User: The target is FliS, a flagellar secretion chaperone from Alphaproteobacteria: MSNGEKLDSLFLVDNKEATVGAINNIKKIIKLTLDQIEQLKSEKVHNSKSIELCQNTIKNLYMLINTIDKERNTTISKDLDYLYKHCLFAVVRVRDHKDFDFLDGCIQILSDITEGWDRVGSAVKKAPAFG

The starting design is a 65-residue minibinder: PPPPFLRLIRRGREYRRELEALRDAGGDDEEIEERIEEMLEEIREEMEDSDDEYFVFIFIAFLFN

Predicted structure:
């Protein structure tokens, strides 16, 4: 495959606006998830409201997992799947076991992923039109 | 050990900081370009796994954006 065809798999060159929109939607979900996890960490309580927060966080993590193009089975898609599932595990530990110890790792992971998508989104916006 | 994608993001952040510092110290375009070429070679060696072209594109996104 040529380099141009591999780039198409990440950044649908024939529609940059749709690609940037998809990236922005993913970043929005990650930021909501980050806020939820930071709230769980800072409040460090286990009651009906914090359990509801866990459930909403889990929903957002499943939405992120569903954004992954599993058909390509790339190193990036495998890594994202693994990382989001690690965050699921961490939030389930809060919900089911009152265990907050894994949340710092989730915050670092999601922050790193957000920066990655920020840089990719900026690069797609600047990419020349595919001829 | 962190998965390759996470290592790439963290290395990209470190390299971006290095380029910013080089520019702040008065590095000219030629010095910047030479350092970028070295960074690309370093990351190719560090990221030995498949999908090198995708990783290089993401890495370039860090350096220029």
């Amino acid at each position: 495959m040529s380099n141009g065809e591999k780039l198409d798999s990440l950044f649908l060159v024939d529609n940059k606006e749709a690609t940037v929109g998809a990236i922005n939607n993913i970043k929005k979900i990650i930021k909501l998830t980050l806020d939820q996890i930071e709230q769980l960490k800072s409040e460090k309580v286990h009651n009906s409201k914090s359990i509801e927060l866990c459930q909403n966080t889990i929903k957002n993590l499943y939405m992120l997992i569903n954004t992954i193009d599993k058909e390509r089975n790339t190193t990036i898609s495998k890594d994202l799947d693994y990382l989001y599932k690690h965050c699921l595990f961490a939030v389930v530990r809060v919900r089911d076991h009152k265990d907050f110890d894994f949340l710092d790792g989730c915050i670092q992971i999601l922050s790193d992923i957000t920066e990655g998508w920020d840089r990719v989104g900026s690069a797609v916006k600047k990419a020349p039109a595919f001829g | 050990p962190p998965p390759p994608f996470l290592r790439l993001i963290r290395r990209g952040r470190e390299y971006r900081r290095e380029l910013e510092a080089l520019r702040d110290a008065g590095g000219d375009d030629e010095e910047i370009e030479e350092r970028i070429e070295e960074m690309l070679e370093e990351i190719r060696e560090e990221m030995e796994d498949s999908d090198d072209e995708y990783f290089v594109f993401i890495f370039i996104a860090f350096l220029f954006n």

How does it sit on the target?

Model: It has no reliable predicted placement. All structures and binding changes here are computed, with no measurement to confirm them. Each variant is compared with the template, the best design so far.

User: Is the interaction likely to be reinforced by the binder mutations p.Phe5Asn/p.Phe62Tyr?

Model: No, likely undermined. Helix 1 trades an aromatic ring for a small amide, and a helix 3 ring gains a hydroxyl. Neither design docks convincingly, so contacts cannot explain the result.

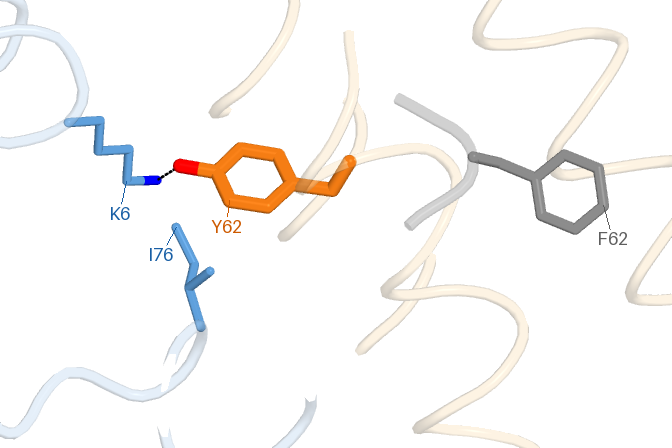
Binder p.Phe62Tyr near target Lys6 and Ile76, with the old binder overlaid on the new pose, the old side chain gray, the new orange and target residues blue. Throughout, dashed lines are the polar contacts of just the one model drawn; the text counts only contacts that most of the models share.

User: Statement: p.Phe62Gly would impair recognition of the target. True?

Model: True, predicted recognition is impaired. The placement stays uncertain, but glycine removes a large nonpolar side chain and may loosen helix 3.

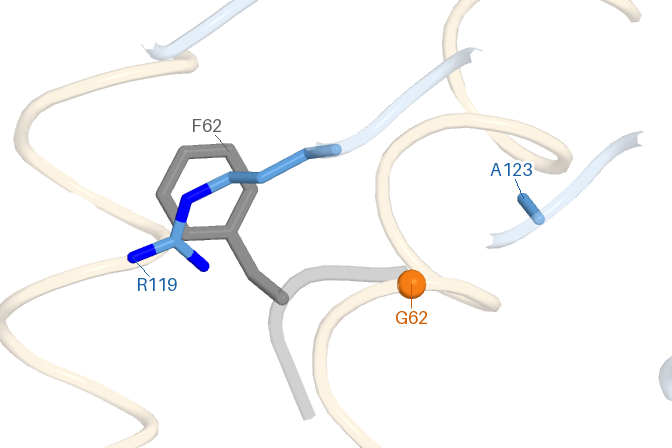
Binder p.Phe62Gly, overlaid in the new pose, near target Arg119 and Ala123.

User: Will p.Pro4Gln let the binder engage more strongly?

Model: No, less strongly, by prediction. A rigid residue early in helix 1 becomes flexible and polar, with no dependable contacts to interpret.

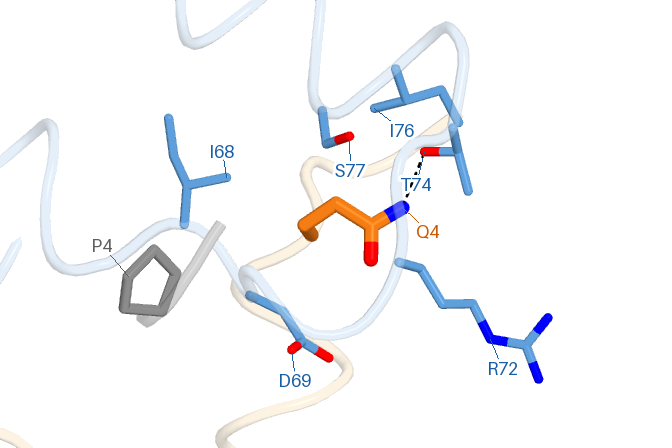
Binder p.Pro4Gln, overlaid in the new pose, near target Arg72, Thr74 and Ile76.

User: Is binding preserved, improved, or reduced following p.Phe64Val/p.Asn65Gly?

Model: Reduced, in the model. Side chains shrink at the end of helix 3 and in the tail. Docking remains unresolved, as does the cause.

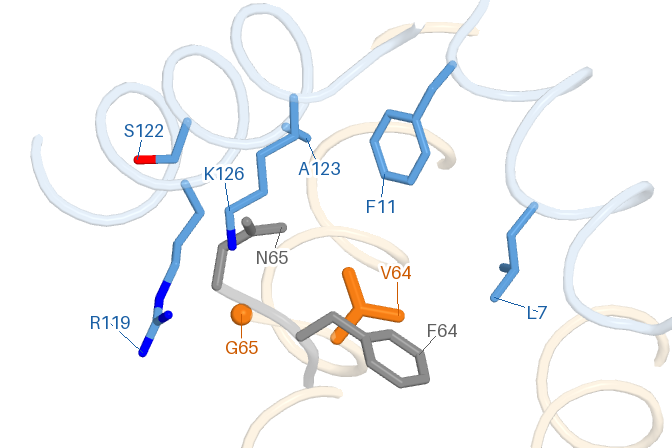
Binder p.Phe64Val/p.Asn65Gly near target Phe11, Arg119 and Lys126.

User: Say we introduce p.Pro3Lys/p.Asp51Glu. Gain, loss, or no real change?

Model: A predicted loss. One loop gains a positive charge and another a longer acid, again without a trustworthy pose to show why that hurts.

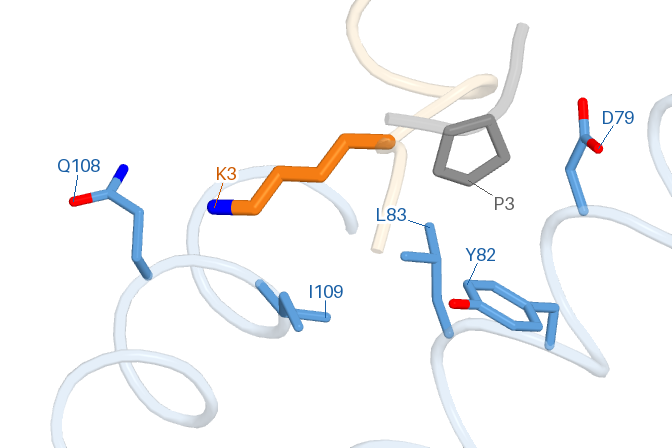
Binder p.Pro3Lys near target Asp79, Tyr82 and Leu83.

User: Briefly, what is the expected effect of p.Glu53His/p.Phe55Thr?

Model: It is expected to diminish binding. Helix 3 gives up an acid and an aromatic ring, and no settled interface offers an explanation. The starting design remains the template.

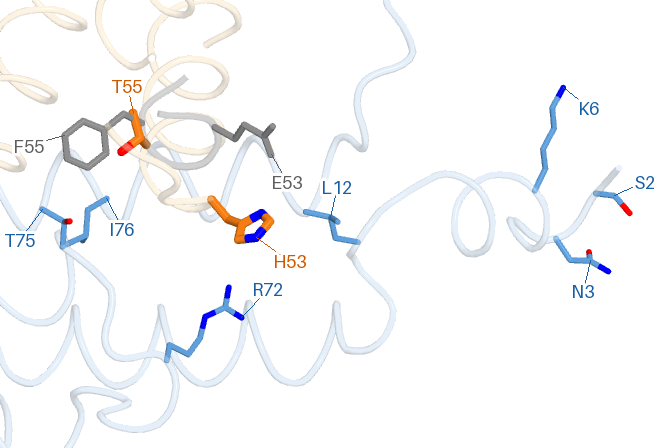
Binder p.Glu53His/p.Phe55Thr near target Lys6, Thr75 and Ile76.

User: Is the interaction likely to be reinforced by p.Tyr54Asp/p.Phe55Leu?

Model: Yes, likely reinforced, and greatly. A defined pose appears. On helix 3, Asp54 hydrogen-bonds to target Ser9 and the Leu10 backbone, rests against Phe11 and forms a salt bridge with Arg72. Binder Leu55 lies against target Thr75 and Ile76. A polar anchor beside a nonpolar contact plausibly fixes the helix in place, though neither mutation can be credited alone. This becomes the template.

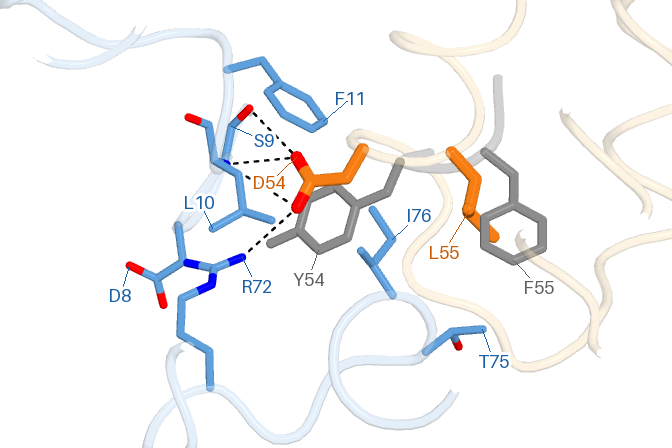
Binder p.Tyr54Asp/p.Phe55Leu with target Ser9, Leu10, Arg72, Thr75 and Ile76.

User: Statement: p.Asp51Leu would impair recognition. True?

Model: Not true; predicted recognition improves greatly, and the mutation is kept. This loop position makes no lasting target contact before or after, but neighboring Asp52 gains a hydrogen bond to target Thr75. The benefit may be indirect, through the loop's shape.

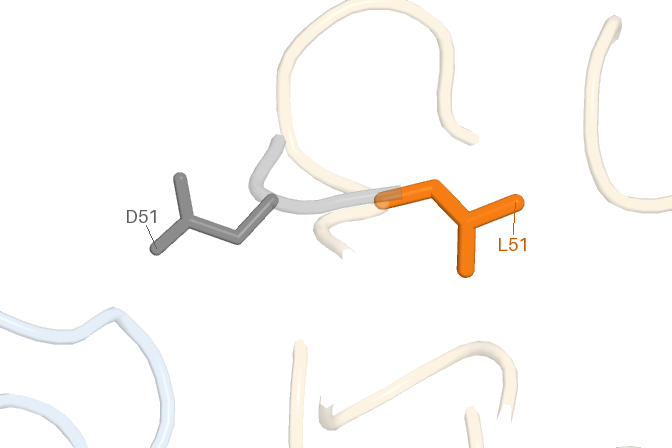
Binder p.Asp51Leu, overlaid in the new pose, with no target residue close enough to draw.

User: Will p.Arg10Glu/p.Ile58Val let the binder engage more strongly?

Model: No, far less strongly, by prediction. On helix 1, Arg10 loses its salt bridge to target Asp112, which glutamate would tend to repel. On helix 3, the smaller Val58 keeps target Val120 but loses Ile76. The charge reversal is a plausible cause, though it is not isolated.

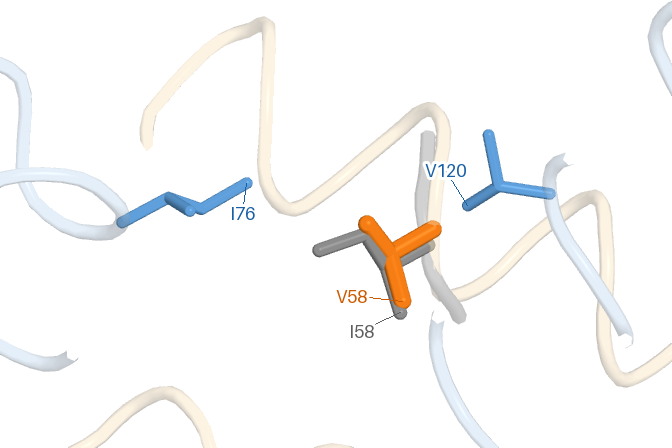
Binder p.Ile58Val with target Ile76 and Val120.

User: Is binding preserved, improved, or reduced following p.Ile58Val/p.Phe64Arg?

Model: Improved, in the model, and both mutations join the template. Val58 touches target Phe11 instead of Ile76 and keeps Val120, which binder Ala61 now also reaches. Position 64 only grazes target Lys126 either way. Valine may let helix 3 settle closer, and its success here points toward Glu10 as the previous variant's problem.

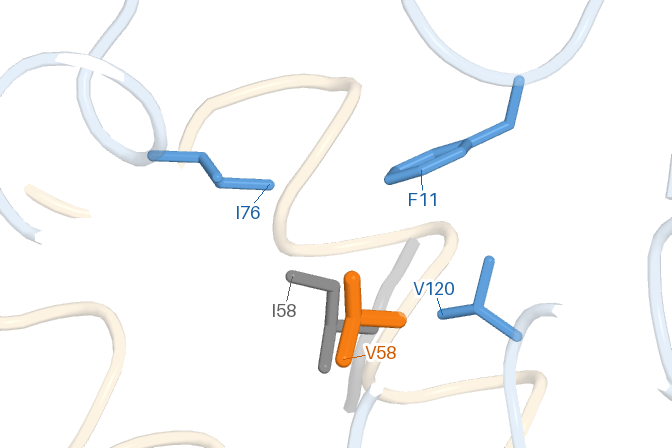
Binder p.Ile58Val with target Phe11, Ile76 and Val120.

User: Say we introduce p.Ile9Tyr/p.Phe62Leu. Gain, loss, or no real change?

Model: A large predicted loss, and the pose becomes uncertain. In the template, Ile9 on helix 1 meets target Asp112 and Gly116, while binder Phe62 covers target Glu115, Gly116 and Arg119. Glycine lets side chains approach closely, so enlarging one partner and shrinking the other may spoil a snug fit.

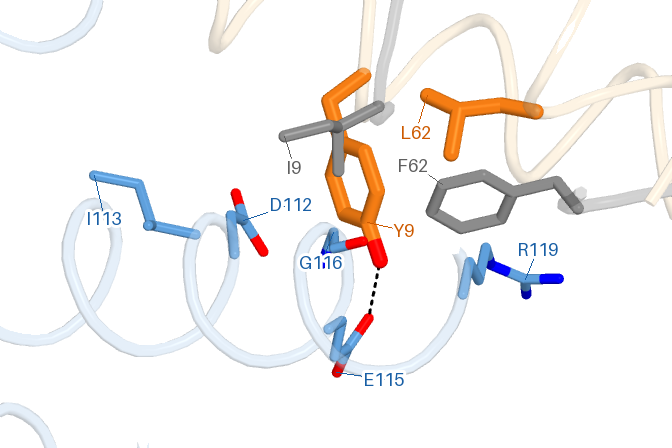
Binder p.Ile9Tyr/p.Phe62Leu with target Asp112, Glu115, Gly116 and Arg119.

User: In short, what is the expected effect of p.Asp54Tyr/p.Val58Leu?

Model: It is expected to diminish binding. Tyr54 finds target Arg72, Thr74 and Ile76 but forfeits the hydrogen bonds to Ser9 and Leu10. Binder Leu58 leaves target Phe11 and Val120 for Gly116, and binder Phe57 and Ala61 lose contacts too. The added bulk seems to displace helix 3.

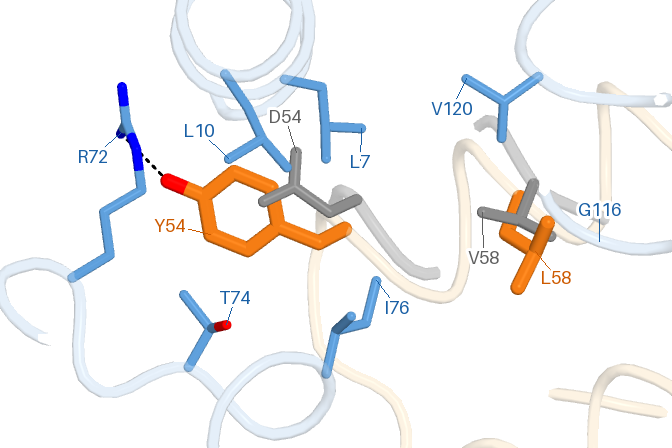
Binder p.Asp54Tyr/p.Val58Leu with target Leu10, Arg72, Gly116 and Val120.

User: Is the interaction likely to be reinforced by p.Asp52Tyr/p.Asp54Met?

Model: No, likely undermined severely, with no clear docking left. The template's Asp52 hydrogen-bonds to target Thr75, and its Asp54 to target Ser9 and Leu10. Larger, greasier side chains probably cannot reproduce these short polar links.

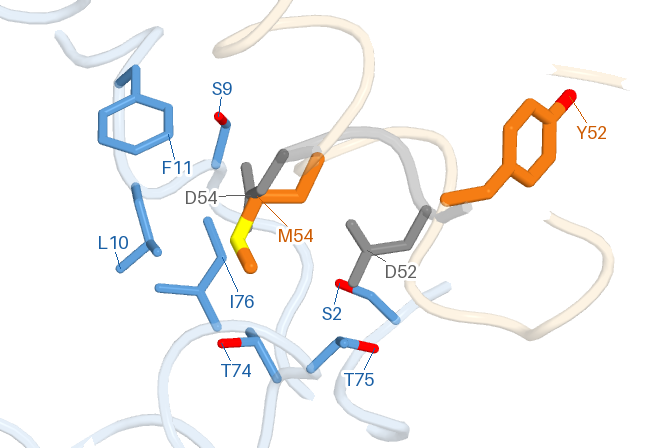
Binder p.Asp52Tyr/p.Asp54Met, overlaid on the template's pose, near target Ser9, Leu10 and Thr75.

User: Statement: p.Arg10Met/p.Arg13Lys would impair recognition. True?

Model: True, predicted recognition is impaired. On helix 1, Lys13 retains the salt bridges to target Asp112 and Glu115, whereas uncharged binder Met10 hardly reaches that aspartate. The bridge lost at position 10 is the likelier cause.

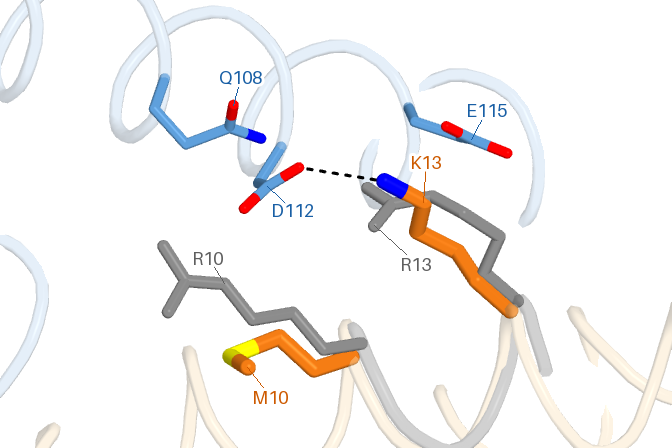
Binder p.Arg10Met/p.Arg13Lys with target Gln108, Asp112 and Glu115.

User: Will p.Arg13Asn/p.Leu55Arg let the binder engage more strongly?

Model: No, far less strongly, by prediction. Short, neutral Asn13 loses the bridges to target Asp112 and Glu115. Binder Arg55 still lies against target Thr75 and Ile76, adding a hydrogen bond to the Thr75 backbone and a bridge to Asp79. Those gains apparently cannot offset the lost bridges, or the possible cost of putting charge beside a nonpolar patch.

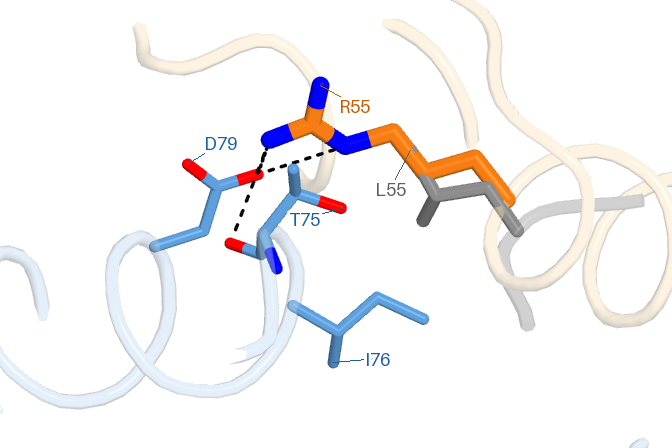
Binder p.Leu55Arg with target Thr75, Ile76 and Asp79.

User: Is binding preserved, improved, or reduced following p.Phe57Tyr?

Model: Preserved, in the model. Either ring on helix 3 contacts target Phe11, Leu12, Ala123 and Val124, so the hydroxyl seems tolerated. Binder Glu53 also approaches the like-charged target Asp8. The template keeps phenylalanine.

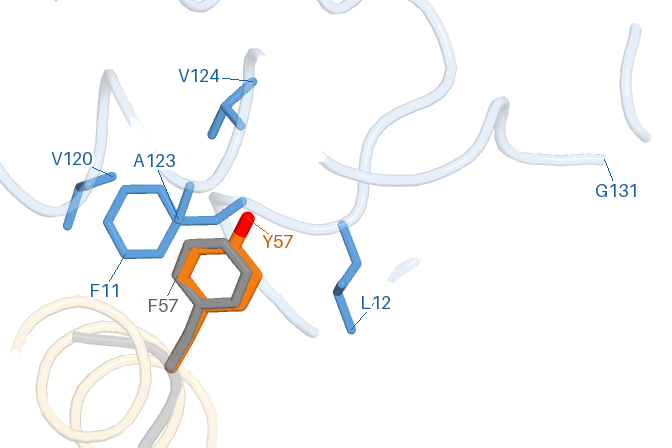
Binder p.Phe57Tyr with target Phe11, Leu12, Ala123 and Val124.

User: Say we introduce p.Phe57Arg/p.Ala61Leu. Gain, loss, or no real change?

Model: A large predicted loss. Charged Arg57 abandons the nonpolar patch that the ring covers. One helical turn along, Leu61 touches target Ala123 instead of Arg119 and Val120, and binder Val58 also loses target Val120. Both lost packing and crowding may contribute.

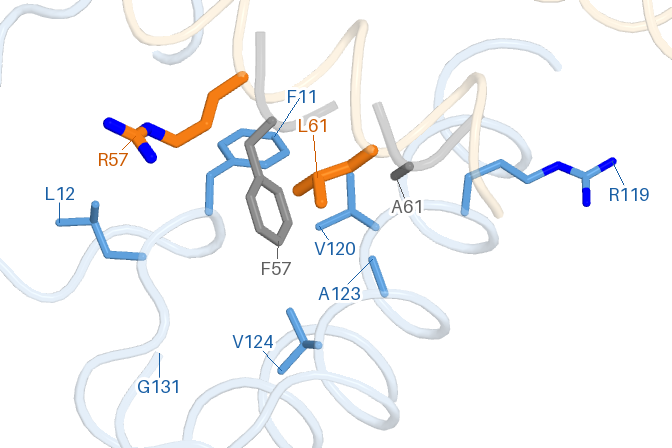
Binder p.Phe57Arg/p.Ala61Leu with target Phe11, Val120, Ala123 and Val124.

User: For my report, what is the expected effect of p.Arg16Asp/p.Phe57Ile?

Model: It is expected to diminish binding. On helix 1, Asp16 turns a like-charge encounter with target Arg119 into a salt bridge. However, binder Ile57 keeps only target Phe11, losing Leu12, Ala123 and Val124. The missing ring probably outweighs the better charge pairing.

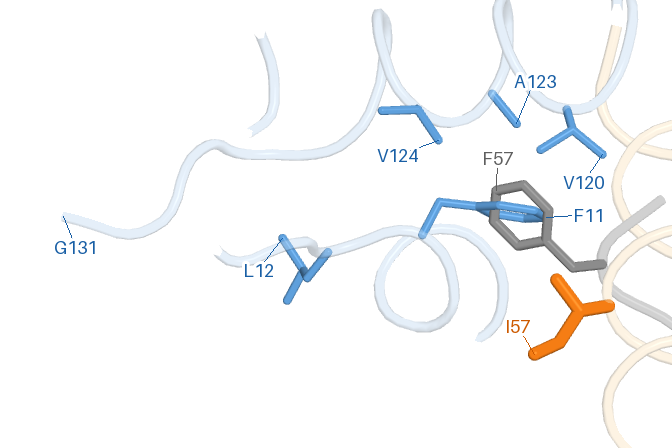
Binder p.Phe57Ile with target Phe11, Leu12, Ala123 and Val124.

User: Is the interaction likely to be reinforced by p.Ser50Gln/p.Asn65Ile?

Model: No, likely left as is, so the template stands. Loop position 50 only skims target Thr75 either way. At the tail, Ile65 gives up asparagine's contacts, including hydrogen bonds to target Arg119 and Lys126. These may matter little, or be offset by gains such as a bridge from binder Asp54 to target Arg72.

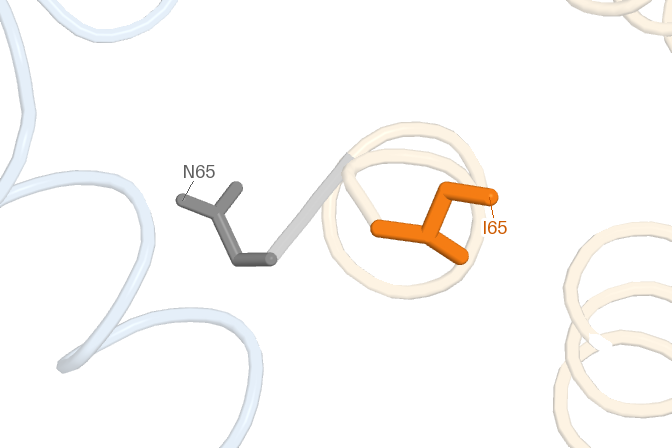
Binder p.Asn65Ile, overlaid in the new pose, with no target residue close enough to draw.

User: Which design comes out best overall?

Model: The one carrying p.Asp51Leu/p.Tyr54Asp/p.Phe55Leu/p.Ile58Val/p.Phe64Arg, predicted to bind far better than the start and with a well-defined interface: PPPPFLRLIRRGREYRRELEALRDAGGDDEEIEERIEEMLEEIREEMEDSLDEDLVFVFIAFLRN

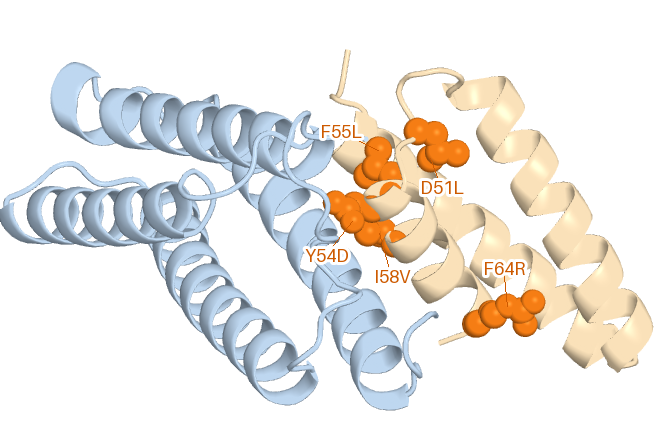
The final complex, with the target pale blue, the binder pale orange and side chains that differ from the start as orange spheres.

User: What does this target want from a binder?

Model: The predictions favor nonpolar packing flanked by polar anchors, though most evidence comes from paired mutations. On binder helix 1, they favor positive side chains at 10 and 13, facing target Asp112 and Glu115. Binder Ile9 and Phe62 fit around target Gly116, while binder Phe5 covers target Ile76, Asp79 and Leu80.

Around the start of helix 3, they favor short hydrogen-bonding aspartates at 52 and 54, for target Thr75 and the Ser9–Leu10 loop, with leucine at 55 against target Ile76. Binder Leu51 appears to help without steady contact. Further along, they favor an aromatic ring at 57 and small nonpolar residues at 58 and 61, against the target patch of Phe11, Leu12, Val120, Ala123 and Val124.

They disfavor variants that remove the positive charge at 10 or 13, replace the anchoring aspartates, lose the ring at 57 or 62, or add bulk at 9, 58 or 61. A new salt bridge does not necessarily repay such losses.